The target is an SKP1-like protein from the spikemoss Selaginella moellendorffii.

Target sequence: MVKVTLKSAEGDVFEVDEELALESLMVKNMIEDVGLDSAISLPNVSSTILAKVIEYIKFHMDAQKDGSKKTSEEIKAFDDDFVNVGIPTLFEMVLASNYLNVKSLLSLTCNTVANMIKTKPPAEVKEMFTSAKQAKA

Starting binder, a nanobody: QVQLQESGGGLVEAGGSLRLSCLGSGLTGDIFLNGWFRQAPGKEREFVASILLLSGATNYADSVKGRFTISRDNAKNTVYLQMSSLKPEDTAVYYCAGLGSRARSVWGQGTQVTVSS

This is the structural model for those sequences.
């Protein structure tokens, strides 16, 4: 099995199967440009978030393989639990899935945030903005 | 550093229309959710509208539904608030806000909207 080296924003190294790496269109394009022998630097993705993206991709790849025993209910349960994270982490997952062009994860995370926004009362939406740490001007 | 700058405020007669703009600069690609808020004299800042960057999903305060429309032009890093059927109670300083990665927010300095009867 061919391995691909991914390097996070912090410089942490993640060794993944090429099949997994190719599920990211951005990584796929980088491999086509520079080959497999070079580490693929991902300066916009933290180690924590990259680990989550890899976990997501691996679960779904395994679920699609022949002989998989995972039902559609089990896959939905994984997805529901996967996005049951704090709001800051969820936003970072949206950005990372968009940056890496992992379409199914982008759809999952965007839909999750959209549903949260649609169902929140105005006071709670205000709290999301006011409780966040203010960015340096 | 991310900065937001509102423009387009002013004096308008009741029933009129006004379009506010919020221009983002700096590393604005990290912002997921943009919002408009307003604060009338002596009152707390209140939510007006929000738009989710990637899906375009919107949310509005009940007091502005059907009269205000939020939109975003990603190429220009600009968020708009189209206000119509304006009422004197819409008079306020309007603030643009962005919510981004690492649990960070950014706010503009505000633009005054005054609706005369």
């Amino acid at each position: 099995m061919v391995k691909v080296t991914l390097k996070s924003a912090e410089g942490d190294v993640f060794e993944v199967d090429e099949e997994l790496a190719l599920e990211s269109l951005m990584v796929k394009n980088m491999i086509e440009d520079v080959g497999l022998d070079s580490a693929i630097s991902l300066p916009n993705v933290s180690s924590t978030i990259l680990a989550k993206v890899i976990e997501y991709i691996k679960f779904h790849m395994d679920a699609q393989k022949d002989g998989s025993k995972k039902t559609s209910e089990e896959i939905k349960a994984f997805d529901d639990d996967f996005v049951n994270v704090g709001i800051p982490t969820l936003f970072e997952m949206v950005l990372a899935s968009n940056y890496l062009n992992v379409k199914s994860l982008l759809s999952l995370t965007c839909n999750t945030v959209a549903n949260m926004i649609k169902t929140k009362p105005p006071a709670e939406v205000k709290e999301m903005f006011t409780s966040a740490k203010q960015a340096k001007a | 550093q991310v900065q937001l700058q509102e423009s387009g405020g002013g004096l308008v007669e009741a029933g009129g229309s006004l379009r506010l703009s919020c221009l983002g600069s700096g590393l604005t690609g990290d912002i997921f959710l943009n919002g408009w808020f307003r604060q009338a004299p002596g009152k707390e800042r209140e939510f007006v509208a929000s738009i989710l960057l990637l899906s375009g999903a919107t949310n509005y305060a009940d007091s502005v539904k059907g009269r205000f429309t939020i939109s975003r032009d990603n190429a220009k890093n600009t968020v708009y608030l189209q206000m119509s059927s304006l009422k004197p109670e819409d008079t306020a300083v309007y603030y643009c806000a962005g919510l981004g990665s690492r649990a960070r927010s950014v706010w503009g300095q505000g633009t005054q909207v005054t609706v005369s009867s």

Every structure and every binding outcome described here is a computational estimate from predicted interfaces, and none has been measured. Residues are numbered sequentially along each chain.

The first mutant is F32Q/S105W, and its predicted affinity decreases relative to the starting design. In the parent, F32, in CDR1, lies against the target's F91. S105, in CDR3, uses its side chain to hydrogen-bond the backbone of F129, while its own backbone pairs with the backbones of K133 and A135. The mutant's complex is not modelled with confidence, so no new contacts can be read for Q32 or W105. One inference is that polar glutamine is a poor partner for the aromatic F91, but the two changes were made together and the loss cannot be assigned to either. The starting design remains the parent.

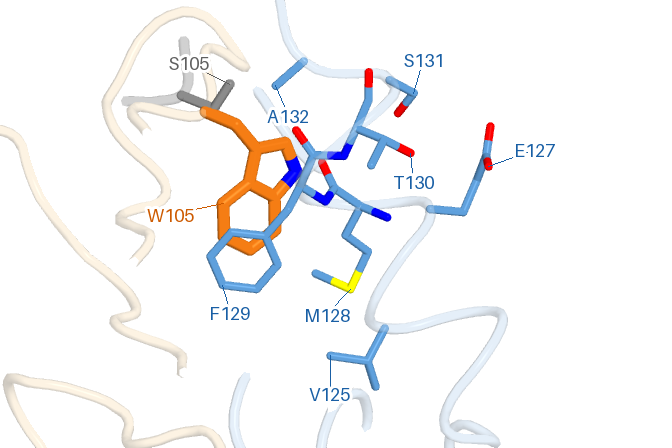
S105W modelled on the earlier design's pose, with the new side chain in orange, the old one in gray and target residues in blue, including F129, T130 and A132. Throughout, dashed lines are the polar contacts of just the one model drawn; a bond that most other predictions lack is treated as absent in the text.

D30R/S101G comes next, and it scores above the parent in predicted affinity. D30 sits in CDR1 at the margin of the target's L95, and R30 makes the same slight contact. S101, in CDR3, lies at the edge of E92 and L95; G101 stays there and also grazes F91. Nearby, the binder's A103 gains contact with F91 but gives up a backbone hydrogen bond with K133. These small shifts do not explain the gain. Replacing an acidic side chain with a basic one near the target's acidic E92 may help, though that is only an inference. Both changes are carried forward.

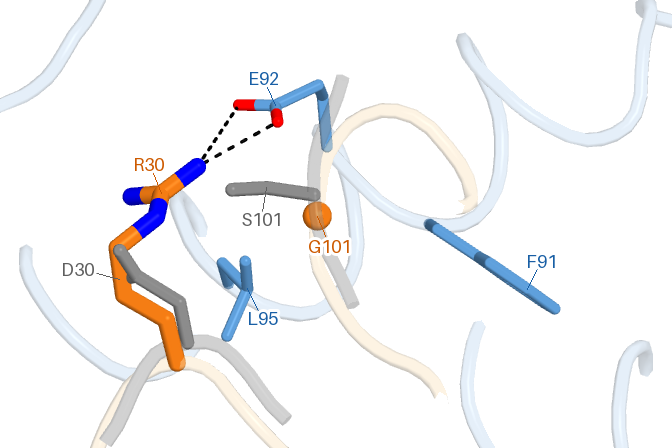
S101G and D30R beside the target's F91, E92 and L95.

In L52P/L54F, two neighbouring CDR2 leucines are replaced, and predicted affinity decreases. L52 covers V113 and A114 in the parent, whereas P52 has no steady contact with the target. L54 rests on N98 and C110; F54 keeps both and adds L106. Around them, the binder's N59 exchanges its contact with I117 for a side-chain hydrogen bond to the backbone of K120, and A103 leaves F91 while regaining its backbone bond with K133. The likeliest reading is that the hydrophobic cover lost at position 52 outweighs what F54 adds, but the pair does not separate them. The parent is unchanged.

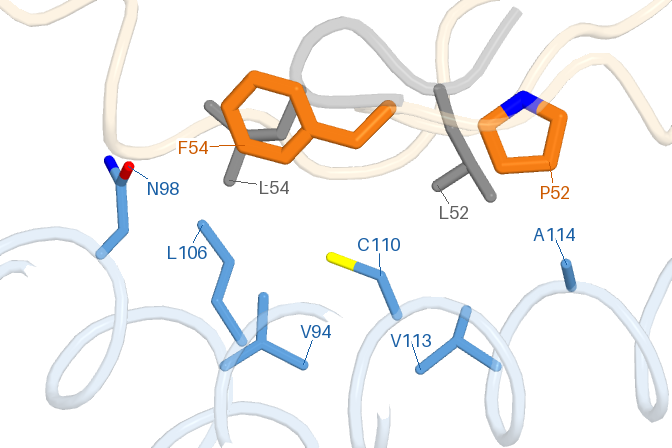
L54F and L52P in CDR2, near the target's N98, L106, C110, V113 and A114.

The triple mutant F32W/G98S/A103D scores far below the parent. By now the parent's F32 touches F91, V94 and L95, a hydrophobic patch on the target. G98, in CDR3, only skirts F129, and A103 sits on P88 and F91. The mutant again lacks a reliable modelled complex, so the fate of these contacts is unknown. Tryptophan is bulkier than phenylalanine and may be too large for the patch, but serine or aspartate could equally be responsible. None of the three is kept.

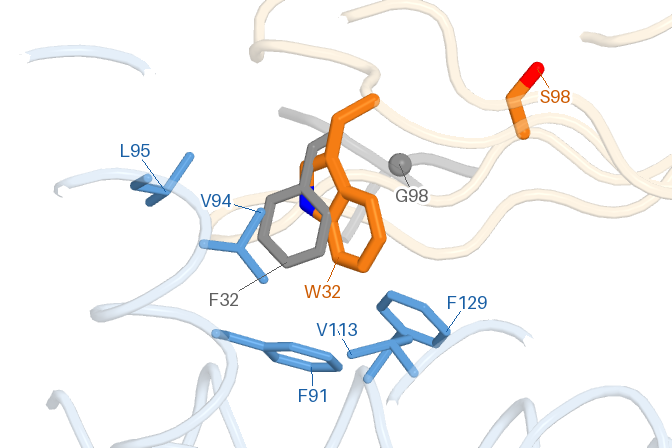
F32W and G98S, with the target's F91, V94, L95, V113 and F129.

With F32V/R102K, predicted affinity increases by a large margin. V32 is much smaller than phenylalanine, yet it still meets F91, V94 and L95. K102, in CDR3, does what R102 did: its backbone hydrogen-bonds E92 and its side chain lies along the same residue, so a positive charge stays beside a negative one. The binder's L33 also gains contact with F91, while A103 loses P88. A compact hydrophobic side chain may simply fit the patch better than a large aromatic one, though the jump belongs to the pair. Both changes enter the parent.

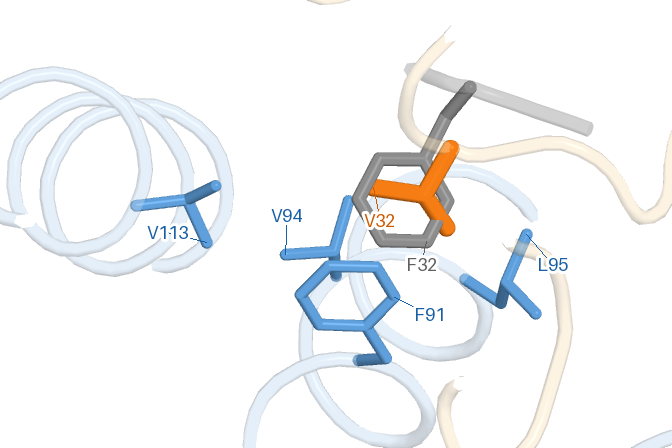
F32V against the target's F91, V94, L95 and V113.

N34M/N59D/A103M scores above this improved parent. The clearest difference is at position 103: A103 reaches only F91, while M103 covers I87, P88 and F91 and restores the backbone hydrogen bond with K133. D59, in CDR2, rests on I117 just as N59 did, and M34, in CDR1, stays at the fringe of F129. S105 regains its side-chain bond to the backbone of F129, and K102 no longer lies along E92. Methionine's longer hydrophobic side chain plausibly accounts for some of the gain, but the other two changes may contribute. All three are carried forward.

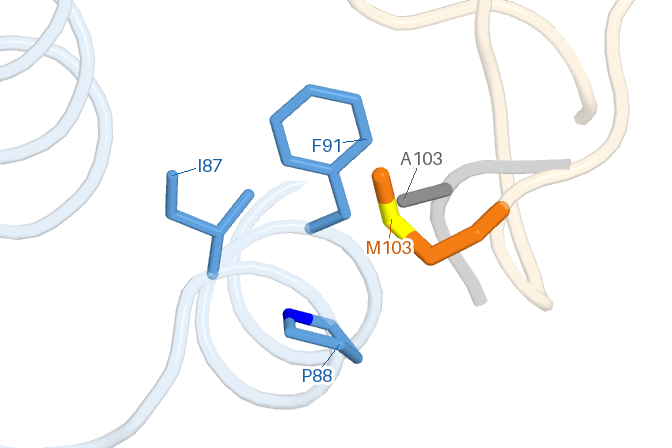
A103M beside the target's I87, P88 and F91.

L33I/L54Y/T58Q leaves predicted affinity about level with the parent. I33, in CDR1, keeps all of L33's contacts: F91, I117 and F129. In CDR2, L54 touches only N98, while Y54 spreads over V94, L95 and N98. T58 gives a backbone hydrogen bond to K118, and Q58 has no steady contact at all. The wider hydrophobic contact of tyrosine may offset that lost bond. The parent stands.

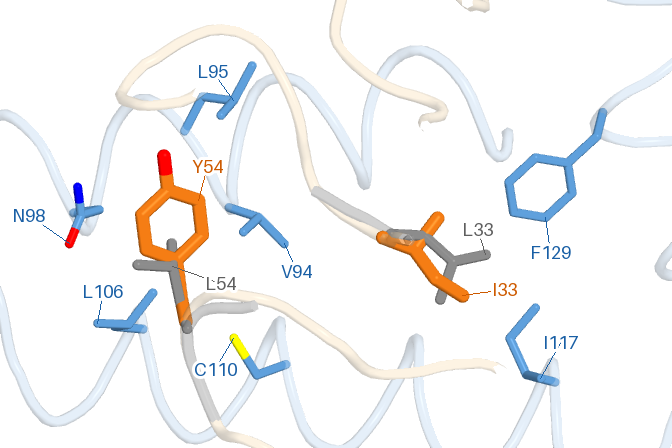
L54Y and L33I, with the target's V94, L95, N98, I117 and F129 among the residues drawn.

In D59E/M103E, both new side chains are acidic, and the mutant scores about the same as the parent. E59 keeps I117 and reaches K118 as well. E103 keeps P88 and the backbone bond with K133 but leaves I87 and F91. Q1, at the start of the framework, gains a side-chain hydrogen bond to the backbone of A137, while W107 loses T130. Acidic side chains near the target's lysines may recover what the lost hydrophobic cover costs. The parent keeps D59 and M103.

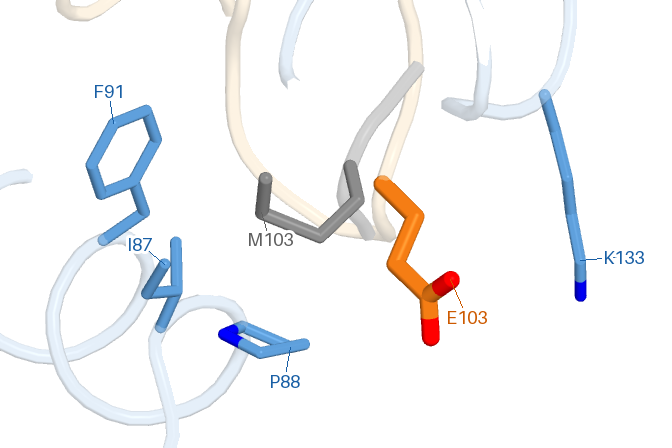
M103E near the target's I87, P88, F91 and K133.

L99V/S105Q, two changes in CDR3, also scores level with the parent. L99 lies across F91, M128 and F129; the shorter V99 keeps F91 and F129 but misses M128. Q105 gives up S105's bond to the backbone of F129 and its backbone pairing with K133 and A135. Instead it lies against F129 and T130, and its side chain hydrogen-bonds the backbone of T130. The binder's D59 forms a salt bridge with K118, while M103 loses its backbone bond with K133. New polar contacts appear to replace old ones without net gain, and the parent is retained.

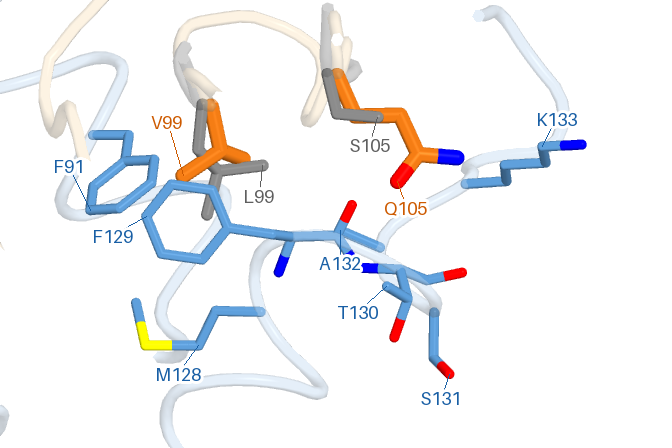
S105Q and L99V, with the target's F91, M128, F129, T130 and K133 among the residues drawn.

L33M/L99V pairs the same valine with a change in CDR1, and predicted affinity is again essentially unchanged. M33 keeps F91, I117 and F129 and adds M128, the very residue that V99 gives up. Elsewhere, W107 gains a side-chain hydrogen bond to the backbone of F129, while L52 loses C110 and M103 loses its backbone bond with K133. One hydrophobic side chain seems to cover for the other. The parent does not change.

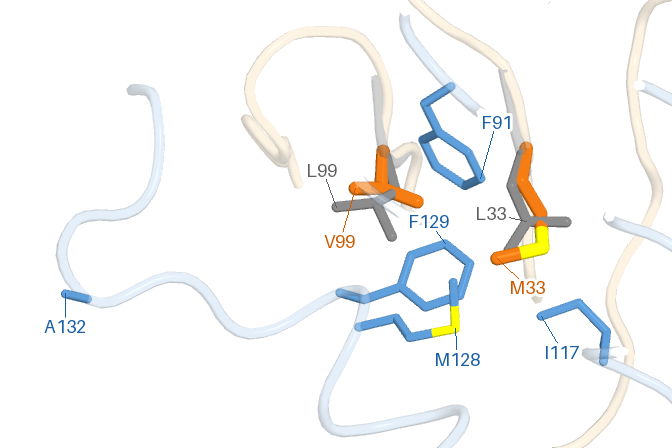
L33M and L99V around the target's F91, I117, M128 and F129.

L52F/S55D returns to CDR2, and here predicted affinity decreases. F52 actually touches more than L52 did, adding A114 and I117 to C110 and V113. S55 rests on C110, but D55 only skims C110, N111 and A114. D59 also loses I117, and S105 loses its bond to the backbone of F129. An acidic side chain beside the uncharged C110 and A114 is a plausible cost, although the bulk of F52 could matter too. Neither change is kept.

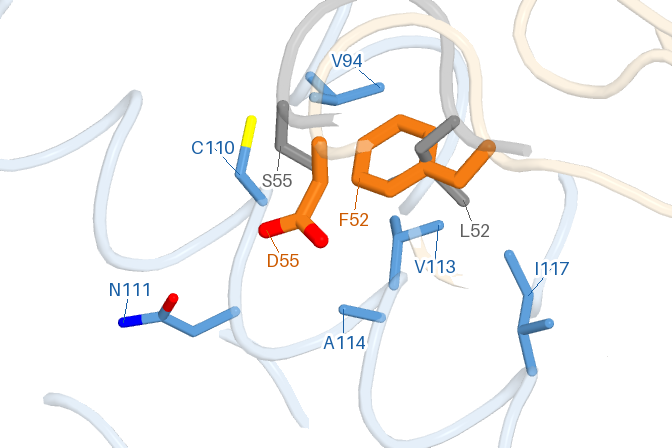
L52F and S55D near the target's C110, N111, V113, A114 and I117.

A97V/G100K scores far below the parent. V97, in CDR3, holds the same contact with F129 as A97. G100 just brushes F91, whereas K100 lies against A135. Several supports disappear: F47 loses P122, M103 its backbone bond with K133, and S105 its bond to the backbone of F129. Placing a long side chain where glycine has none may disturb the CDR3 loop, but the added bulk of V97 cannot be excluded. The parent stays as it was.

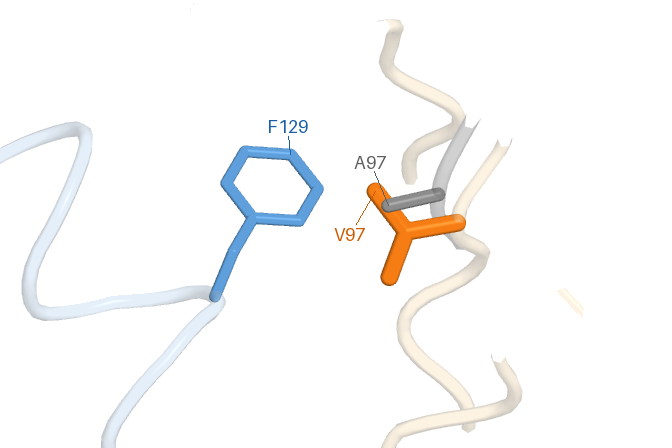
A97V against the target's F129.

G29D/S105A comes out about even with the parent. D29, in CDR1, is as peripheral to L95 as G29. A105 cannot make the side-chain bond to the backbone of F129, but its backbone still pairs with K133 and A135. R30 now forms a salt bridge with E92 and rests on L95, while V32 loses V94 and D59 loses I117. The new ionic contact may compensate for the missing hydrogen bond. The parent is unaltered.

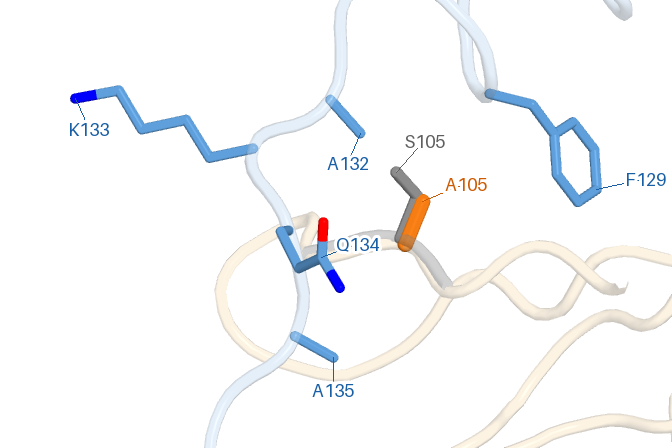
S105A with the target's F129, K133 and A135 among the residues drawn.

S55I/G100D/S105R has a lower predicted affinity than the parent. I55 still rests on C110, and D100 stays peripheral, near F91 and A135. R105 looks generous on paper: its side chain hydrogen-bonds the backbones of F129, T130 and A132, and its backbone pairing survives. Yet K102 exchanges its backbone bond to E92 for a salt bridge, M103 loses its backbone bond with K133, and W107 loses T130. The contacts do not clearly explain the drop, which shows that more hydrogen bonds need not mean a better score. No change is adopted.

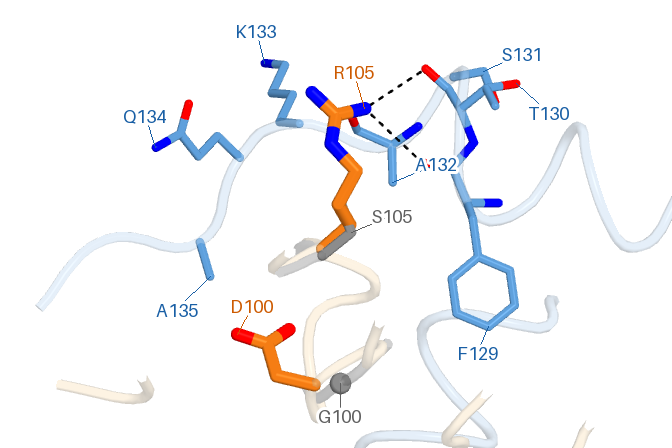
S105R and G100D, with the target's F129, T130, A132, K133 and A135 among the residues drawn.

S55G/G100D/S105T likewise scores below the parent. T105 preserves every bond of S105 and adds contact with F129. G55, lacking a side chain, only grazes C110, and D100 is again peripheral. D59 loses I117, K102 loses its backbone bond to E92, and M103 loses its backbone bond with K133. Because T105 keeps its contacts, suspicion falls more on positions 55 and 100, but nothing here isolates them. The parent holds.

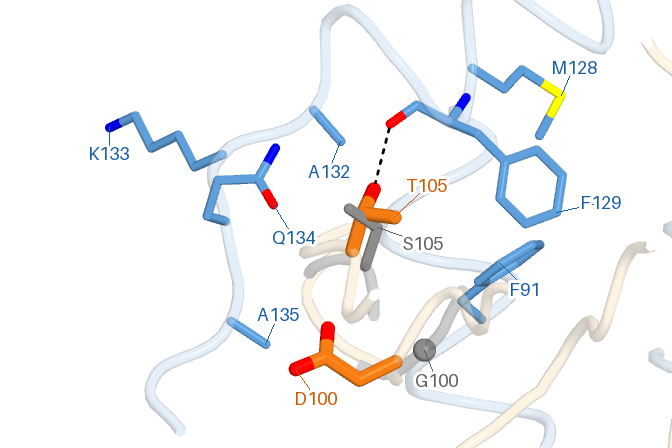
S105T and G100D near the target's F91, F129, K133 and A135, among others.

G98L/G101R replaces two CDR3 glycines with large side chains, and it scores far below the parent. G98 sits at the edge of F129, and G101 at the edge of E92 and L95. The mutant's complex is not predicted reliably, so its contacts cannot be described. Leucine and arginine may need room that the loop does not have, with either one or both at fault. The parent is kept.

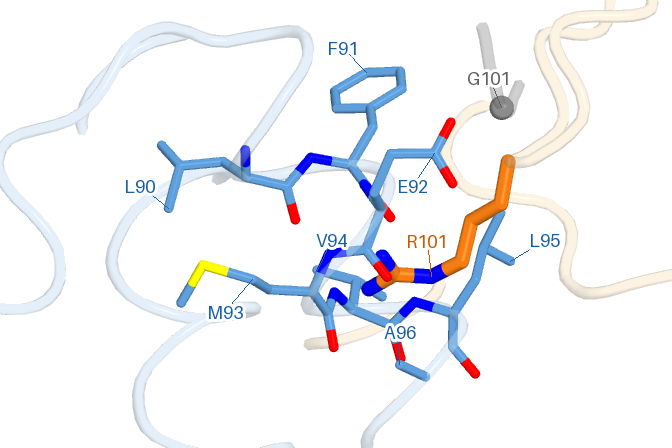
G101R modelled on the earlier design's pose, near the target's F91, E92 and L95.

The best design overall is therefore the mutant that gained N34M/N59D/A103M on top of the earlier changes. It differs from the start by D30R, F32V, N34M, N59D, S101G, R102K and A103M, and its predicted affinity is far above the starting design's.

Final sequence: QVQLQESGGGLVEAGGSLRLSCLGSGLTGRIVLMGWFRQAPGKEREFVASILLLSGATDYADSVKGRFTISRDNAKNTVYLQMSSLKPEDTAVYYCAGLGGKMRSVWGQGTQVTVSS

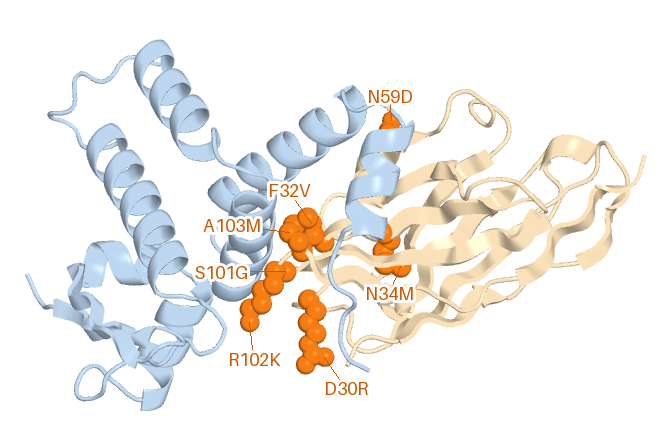
The whole final complex, with the target in pale blue, the binder in pale orange and the changed side chains as orange spheres.

What the predictions favor, then, is a mostly hydrophobic binding face with small residues at its tight points. At position 32, facing F91, V94 and L95, they favor compact valine; glutamine and tryptophan appear only in mutants that score lower. Positions 33 and 99, which meet F91 and F129, need hydrophobic side chains but are flexible about which. Methionine at 103 suits I87, P88 and F91, though glutamate there, paired with D59E, scores level.

In CDR2, leucine at 52 is the safest choice over C110 and V113, since proline and phenylalanine both appear in weaker pairs. Position 54 accepts tyrosine in a level mutant. Serine at 55 is best left alone: aspartate, isoleucine and glycine all come with losses, always alongside other changes.

Charge helps at the edges. A basic residue at 102 sits well beside E92, and an acidic one at 59 is compatible with I117 and nearby K118. At 105, serine, alanine and glutamine score alike in their combinations, so its side-chain bond to F129 seems dispensable.

The main thing to avoid is side chains at the CDR3 glycines 98, 100 and 101. Every mutant that adds one to the parent there scores lower, often far lower, although no single change was tested alone. The framework residues F37, F47 and W107, which cover K126, F129, P122 and V125, were never varied, so keeping them is the cautious choice.